# Nanobody substitutions against an Endozoicomonas chalcone isomerase family protein

The target is a chalcone isomerase family protein from Endozoicomonas, possibly a single domain of it.

Target sequence: MCSNTKFDYNSGFWDIYEAQLKTPSGHYDVVDKPVDTDLALLIDYRRKISKKRLLSATEEQWVHLGVSREDRKRWIQELSKIWKGVREGDRLVFVLSASGGRFFFGRQFLGSIDDLTLARAFMDIWLSERTAYPKLRKQLIGE

Starting nanobody, numbered sequentially along the chain: EVQLVESGGGLVQAGGSLRLSCVASGITLSYLGMAWYRQPPGNERDWVATIGDFGTYYADSVKGRFTVSRDNAKNTLYLQMNSLEPEDTATYYCWDLFNDIWGQGTLVTVSS

Computed backbone of the complex, before any changes:
Amino acid sequence: MCSNTKFDYNSGFWDIYEAQLKTPSGHYDVVDKPVDTDLALLIDYRRKISKKRLLSATEEQWVHLGVSREDRKRWIQELSKIWKGVREGDRLVFVLSASGGRFFFGRQFLGSIDDLTLARAFMDIWLSERTAYPKLRKQLIGE
Amino acid sequence: EVQLVESGGGLVQAGGSLRLSCVASGITLSYLGMAWYRQPPGNERDWVATIGDFGTYYADSVKGRFTVSRDNAKNTLYLQMNSLEPEDTATYYCWDLFNDIWGQGTLVTVSS
């Protein structure tokens, strides 16, 4: 079904979360990357992280990926309407589909992103070949 | 709290058809991907089919013979199995993407 992967995001010396990527078959084809397929990213947090820090960390990753300032500003504002801070043991689920992105906190629906460009750009933080986390990407996609 | 209950299995001759059902409680299917897996006797579980928001996905071994669908009003996932072969003999499981949980399974036996 999917690869299970632990990931340490380190701002200083802290473990931050574990991540899993779920795909329809449990496999991810790196050569023929599926553009129109359902994906789910499950993030299990190991630390309390404020909403403000989650948003700023996301923007930092979009800067790394070359996302324009105009898009980042607009997209962070959209995420800010949906997200809340997390605590140790909280699970955030992001589902990417044809209709955009959906966020869940545990089983509780938090909100949706109808902008497919935003939804794909969020998933690209982990899945882009230019990700800041190449070891995590390899683990998530089963390499 | 979250439960998946499969039904519809049984004994069928090769070339026959069966329709499996998976009733979900504690979750709403409209936001989650659901899948069918099967475990042949003495073997590991194999992926069969997935239904998500984008569409349906099938293992090569069942394409054209099996159809996955869902009825959101009944909170039920279906697997229509046609042109059954002895190699389709297995316990069939419904799986929920969100919670990574399994049902108890329903046995399908295809006789030659």

All structures and binding changes here are computed predictions, not measurements.

## CDR2 and the target's loops

The first mutant carries D53K. In the parent, here the starting nanobody, D53 of CDR2 forms a salt bridge with target R102, hydrogen-bonds to target S97 and S99, and reaches target D38 through its backbone. The resulting binder is predicted to bind far more loosely than the parent, and the model cannot place it reliably. Lysine probably repels the arginine that aspartate attracted.

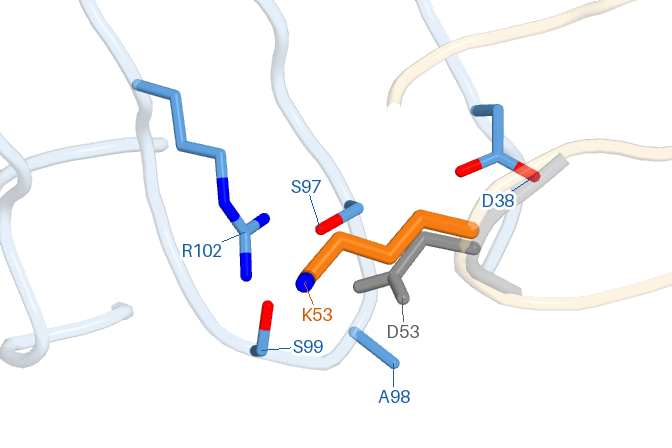
D53K, overlaid on the parent's pose near target D38, S97, S99 and R102, with the old side chain gray, the new one orange and target residues blue. In every panel, a dashed line is a polar contact in that particular model; the discussion ignores those that don't recur across predictions.

Y57L replaces a tyrosine that lies against target P24 and T37 and hydrogen-bonds to T37 and D38. Compared with the parent, it produces much looser predicted binding. No convincing complex emerges. Leucine has neither the flat ring nor the hydroxyl, and either loss could matter.

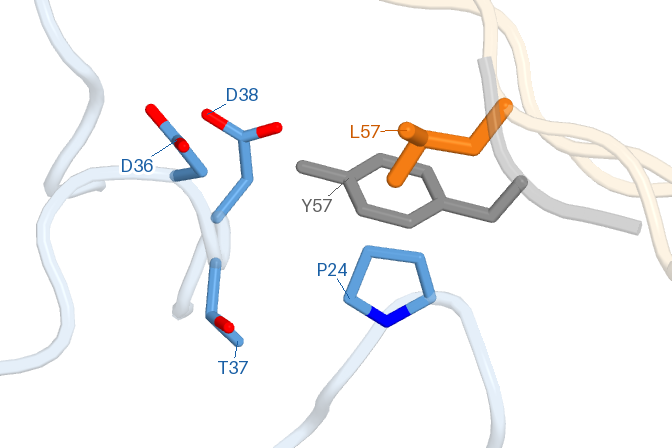
Y57L with target P24, D36, T37 and D38.

F54E alters a residue that rests on target D36, T37 and A98, with a backbone hydrogen bond to D38. The change sharply decreases predicted affinity and leaves the pose uncertain. A likely reason is that it removes a broad packing surface while bringing negative charge toward two target aspartates.

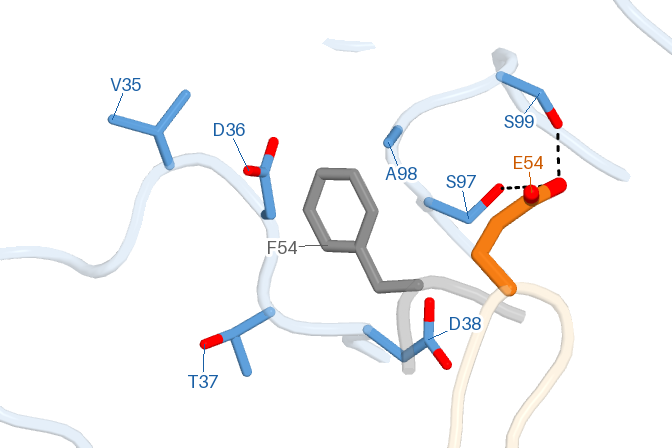
F54E with target D36, T37, D38 and A98.

Next is T50V, at a threonine that packs against target P24 and hydrogen-bonds to its backbone. This mutant is expected to be a far looser binder than the parent, with no dependable pose. Valine has nearly the shape of threonine, which points to the missing hydroxyl.

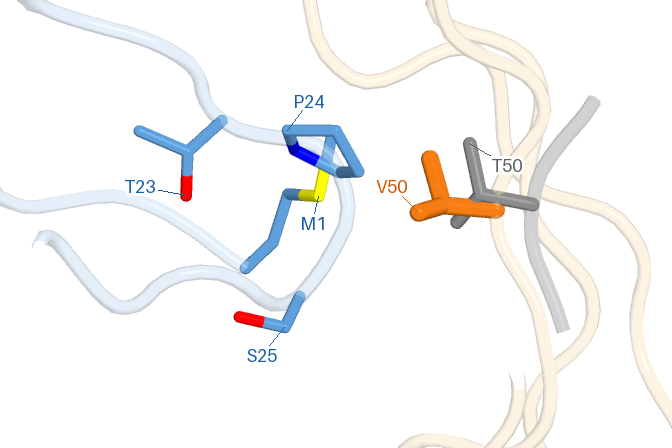
T50V, overlaid on the parent's pose, with target T23, P24 and S25.

G52L adds a side chain where glycine only grazes target D38. It produces looser modelled binding than the parent. L52 packs against D38, but the nanobody shifts: its F54 trades target D36 for R102, and its V2 and Y31 lose target R107 and R102, respectively. New CDR3 contacts do not compensate, suggesting that the leucine displaces a better arrangement.

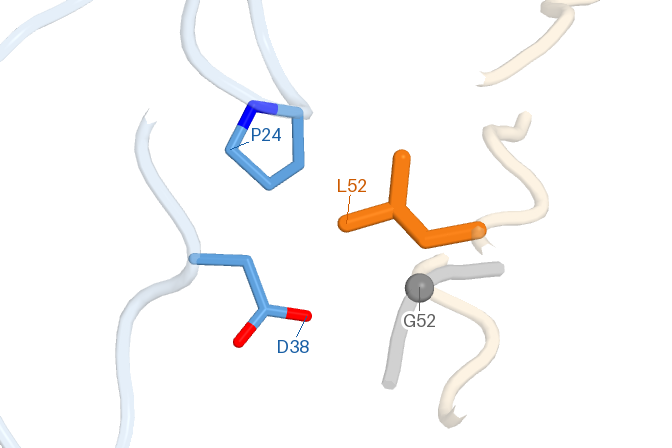
G52L with target P24 and D38.

## Around target R102, P24 and R107

Y31F removes the hydroxyl from a CDR1 tyrosine that contacts target R102, F104 and F109. The change leaves predicted affinity essentially unaltered, and the parent is retained. F31 loses R102 but keeps both target phenylalanines, so the hydroxyl appears dispensable.

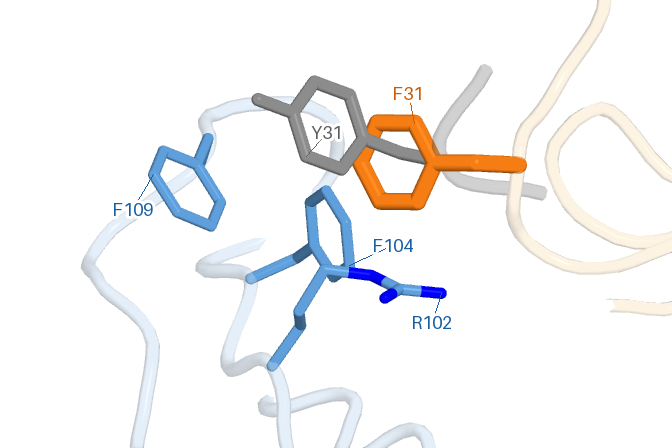
Y31F with target R102, F104 and F109.

T50A shortens the CDR2 threonine that hydrogen-bonds to the backbone of target P24. The result is a looser predicted binder than the parent. Alanine scarcely reaches P24, and the pose moves. The penalty is milder than with valine, perhaps because a small group is easier to accommodate once the hydrogen bond is gone.

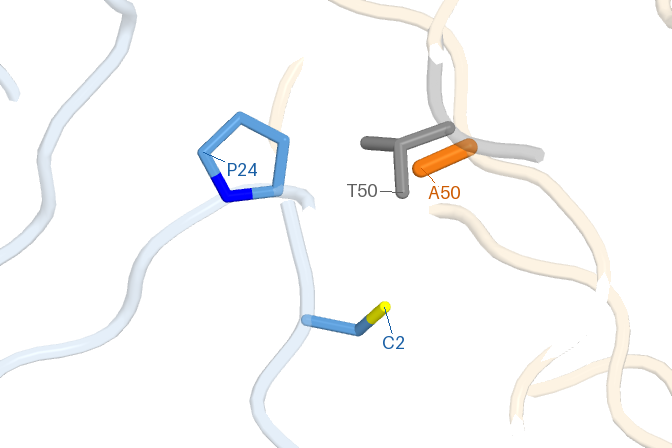
T50A with target C2 and P24.

T50Y puts an aromatic ring at the same contact with target P24. Relative to the parent, it gives far looser computed binding, and no trustworthy pose is found. Tyrosine has a hydroxyl, but presumably holds it too far out to replace that of threonine.

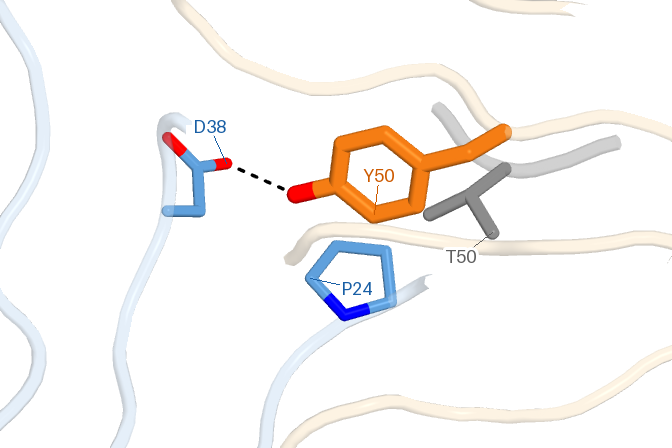
T50Y with target P24 and D38.

N99L changes a CDR3 asparagine that packs against and hydrogen-bonds to target R107. The substitution increases predicted affinity, and this mutant becomes the parent. L99 only brushes R107. Elsewhere, binder L32 takes over from Y31 against target F104, and binder V2 leaves R107. This repacking may help, though the contacts do not clearly explain the gain.

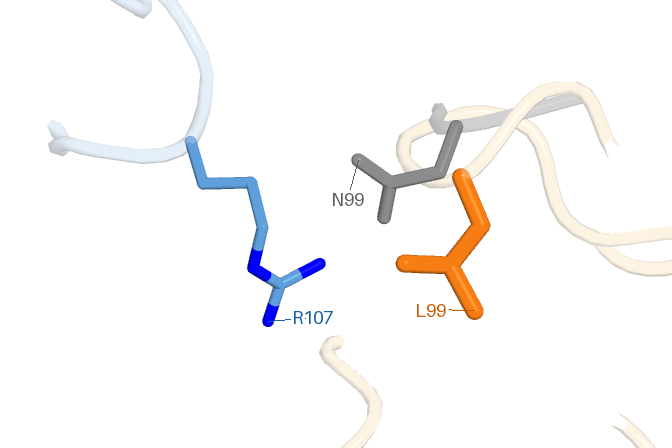
N99L with target R107.

## Charged and hydrophobic contacts of CDR2 and CDR3

D53S is made in the N99L parent, where D53 still pairs with target R102 and bonds to S97 and S99, while lying close to the like charge of target D38. The mutant is predicted to be a much looser binder. Serine hydrogen-bonds to target D38, S97 and the A98 backbone, and binder Y37 gains a contact with target M1. The lost salt bridge apparently outweighs these contacts and any relief of repulsion.

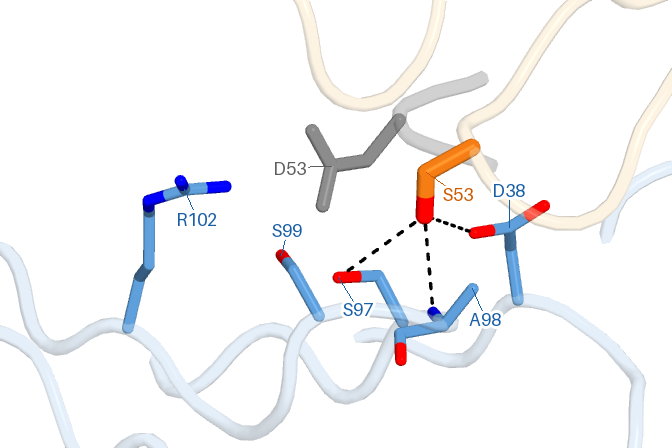
D53S with target D38, S97, A98, S99 and R102.

D53Q offers a longer, neutral amide in place of the carboxylate facing target R102. Compared with the parent, it produces far looser predicted binding, without a credible pose. Hydrogen-bonding capacity alone again seems insufficient.

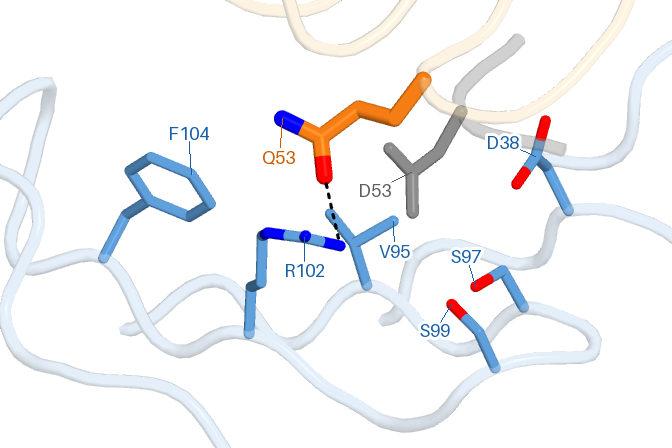
D53Q with target D38, S97, S99 and R102.

F98E replaces a CDR3 ring that sits against the target's strand residues V93 and F104 and its loop residue R107. The change decreases modelled affinity. E98 forms a salt bridge with R107 and a backbone hydrogen bond to target R91, but leaves V93 and F104. As the pose shifts, binder Y31 replaces L32 on F104, and binder D53 loses its backbone bond to target D38. An added ion pair is probably poor compensation for the hydrophobic packing.

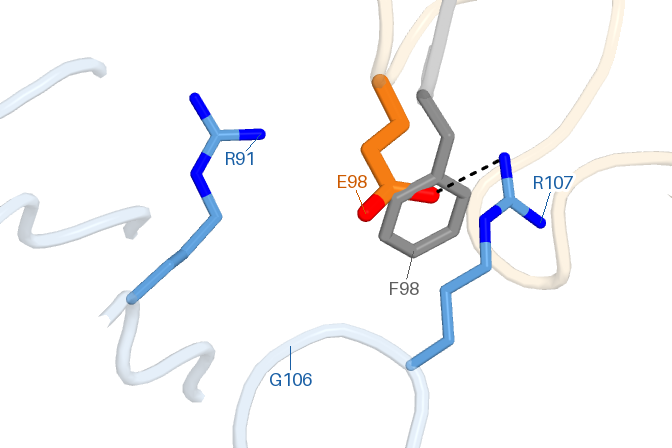
F98E, with the parent overlaid on the new pose, near target R91, G106 and R107.

D100L concerns an aspartate only marginally in contact with target K22 and R91. The resulting binder is expected to be far looser than the parent. Leucine is equally peripheral, but the nanobody moves: its F54 gains contacts, while its I27 and F98 lose target R107. The aspartate may attract the two basic residues from a distance or support the shape of CDR3, but its direct contacts do not explain so large an effect.

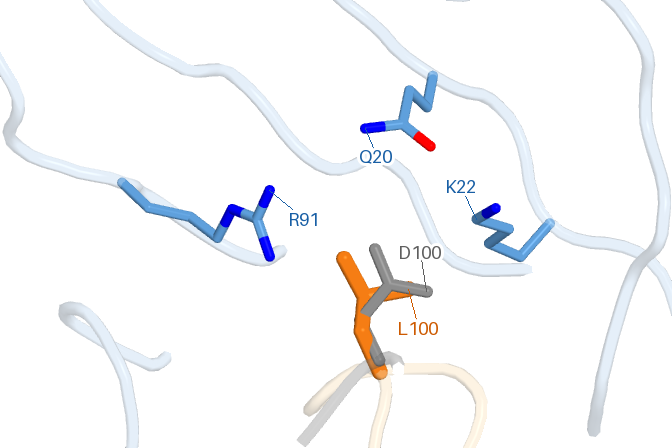
D100L with target Q20, K22 and R91.

## The CDR1 edge and the CDR2 contacts

T50I exchanges the threonine bonded to the target's P24 backbone for a larger branched residue. It produces much looser predicted binding than the parent, and the placement is unreliable. Together with valine, alanine and tyrosine, it suggests that this site needs a hydroxyl on a short side chain.

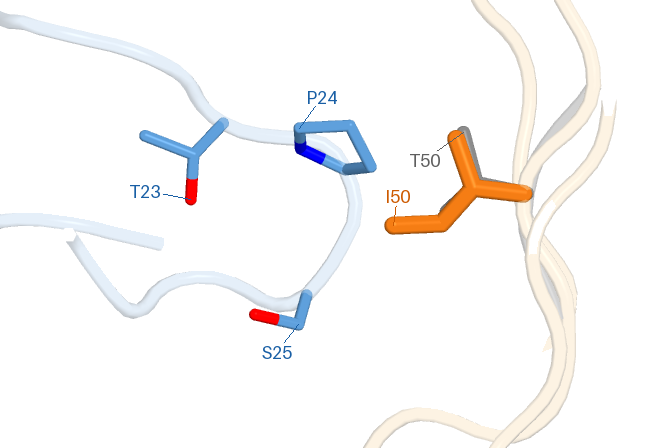
T50I, overlaid on the parent's pose, with target T23, P24 and S25.

S30T adds a methyl group to a CDR1 serine that just reaches target R107. The change increases computed affinity, and the S30T+N99L mutant becomes the parent. T30 touches R107 just as lightly, so the contacts offer no explanation. An effect on loop shape is possible.

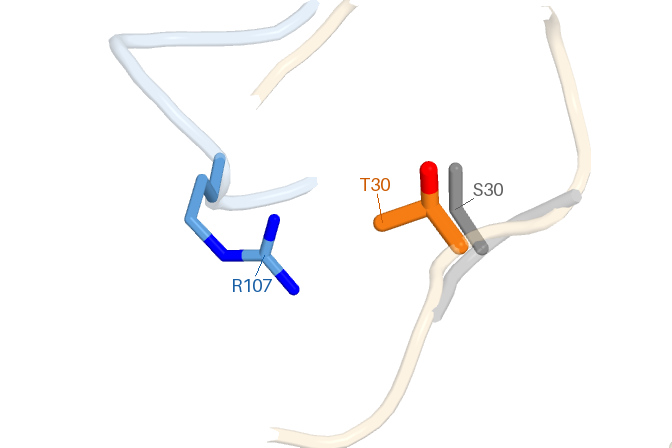
S30T with target R107.

D53S is now evaluated in this parent, whose D53 retains its bonds to target R102, S97 and S99. The mutant is again a far looser predicted binder. Serine hydrogen-bonds to target D38 and S97 but forms no salt bridge, and binder Y57 loses its packing on target T37. The apparent need for the charge holds in both backgrounds.

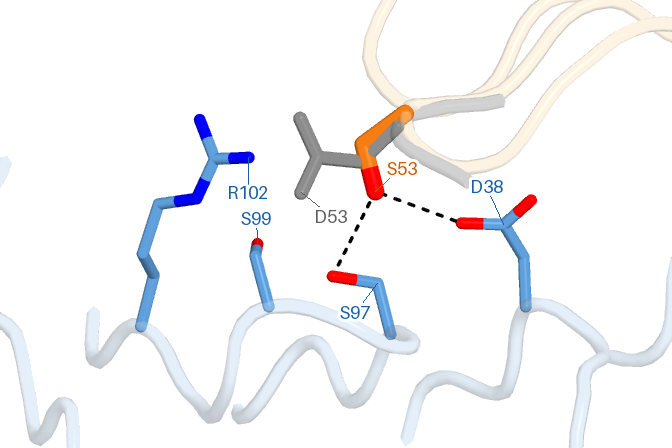
D53S with target D38, S97, S99 and R102.

D53Y substitutes an aromatic side chain for the same partner of target R102. Compared with the parent, it produces far looser modelled binding. Y53 packs against R102 and hydrogen-bonds to it, but the bonds to target S97 and S99 disappear, as does the contact of binder L32 with R102. Touching the arginine seems no replacement for pairing with its charge.

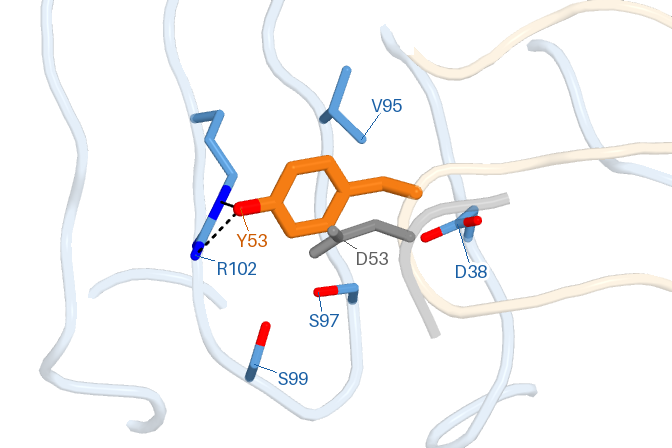
D53Y with target D38, S97, S99 and R102.

## What the target asks of a binder

The best design is S30T+N99L, which has a confidently modelled interface and is predicted to bind far more tightly than the starting nanobody.

Its sequence: EVQLVESGGGLVQAGGSLRLSCVASGITLTYLGMAWYRQPPGNERDWVATIGDFGTYYADSVKGRFTVSRDNAKNTLYLQMNSLEPEDTATYYCWDLFLDIWGQGTLVTVSS

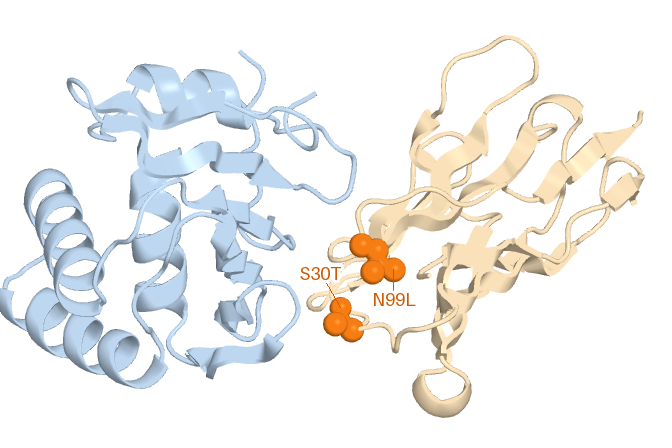
The final complex, with the target pale blue, the binder pale orange and the side chains that differ from the start shown as orange spheres.

The predictions favor preserving the binder's CDR2: a short acidic side chain at 53 for target R102, S97 and S99, threonine at 50 for the target's P24 backbone, and glycine at 52. They also favor aromatic residues at 54 and 57 against the target's D36–D38 loop, although only one alternative is tested at each.

In CDR3, the model prefers a hydrophobic ring at 98 against target V93 and F104, and aspartate over leucine at 100. Binder W47 on target P24 and S25, L32 on R102 and F104, and L97 on K22 and A40 also line the interface but are untested. The predicted gains come at the edge near target R107, from threonine at 30 and leucine at 99, while position 31 accepts either tyrosine or phenylalanine.

The predictions disfavor removing the charge at 53, adding bulk at 50 or 52, and exchanging the rings at 54 or 98 for glutamate, even where that creates a salt bridge.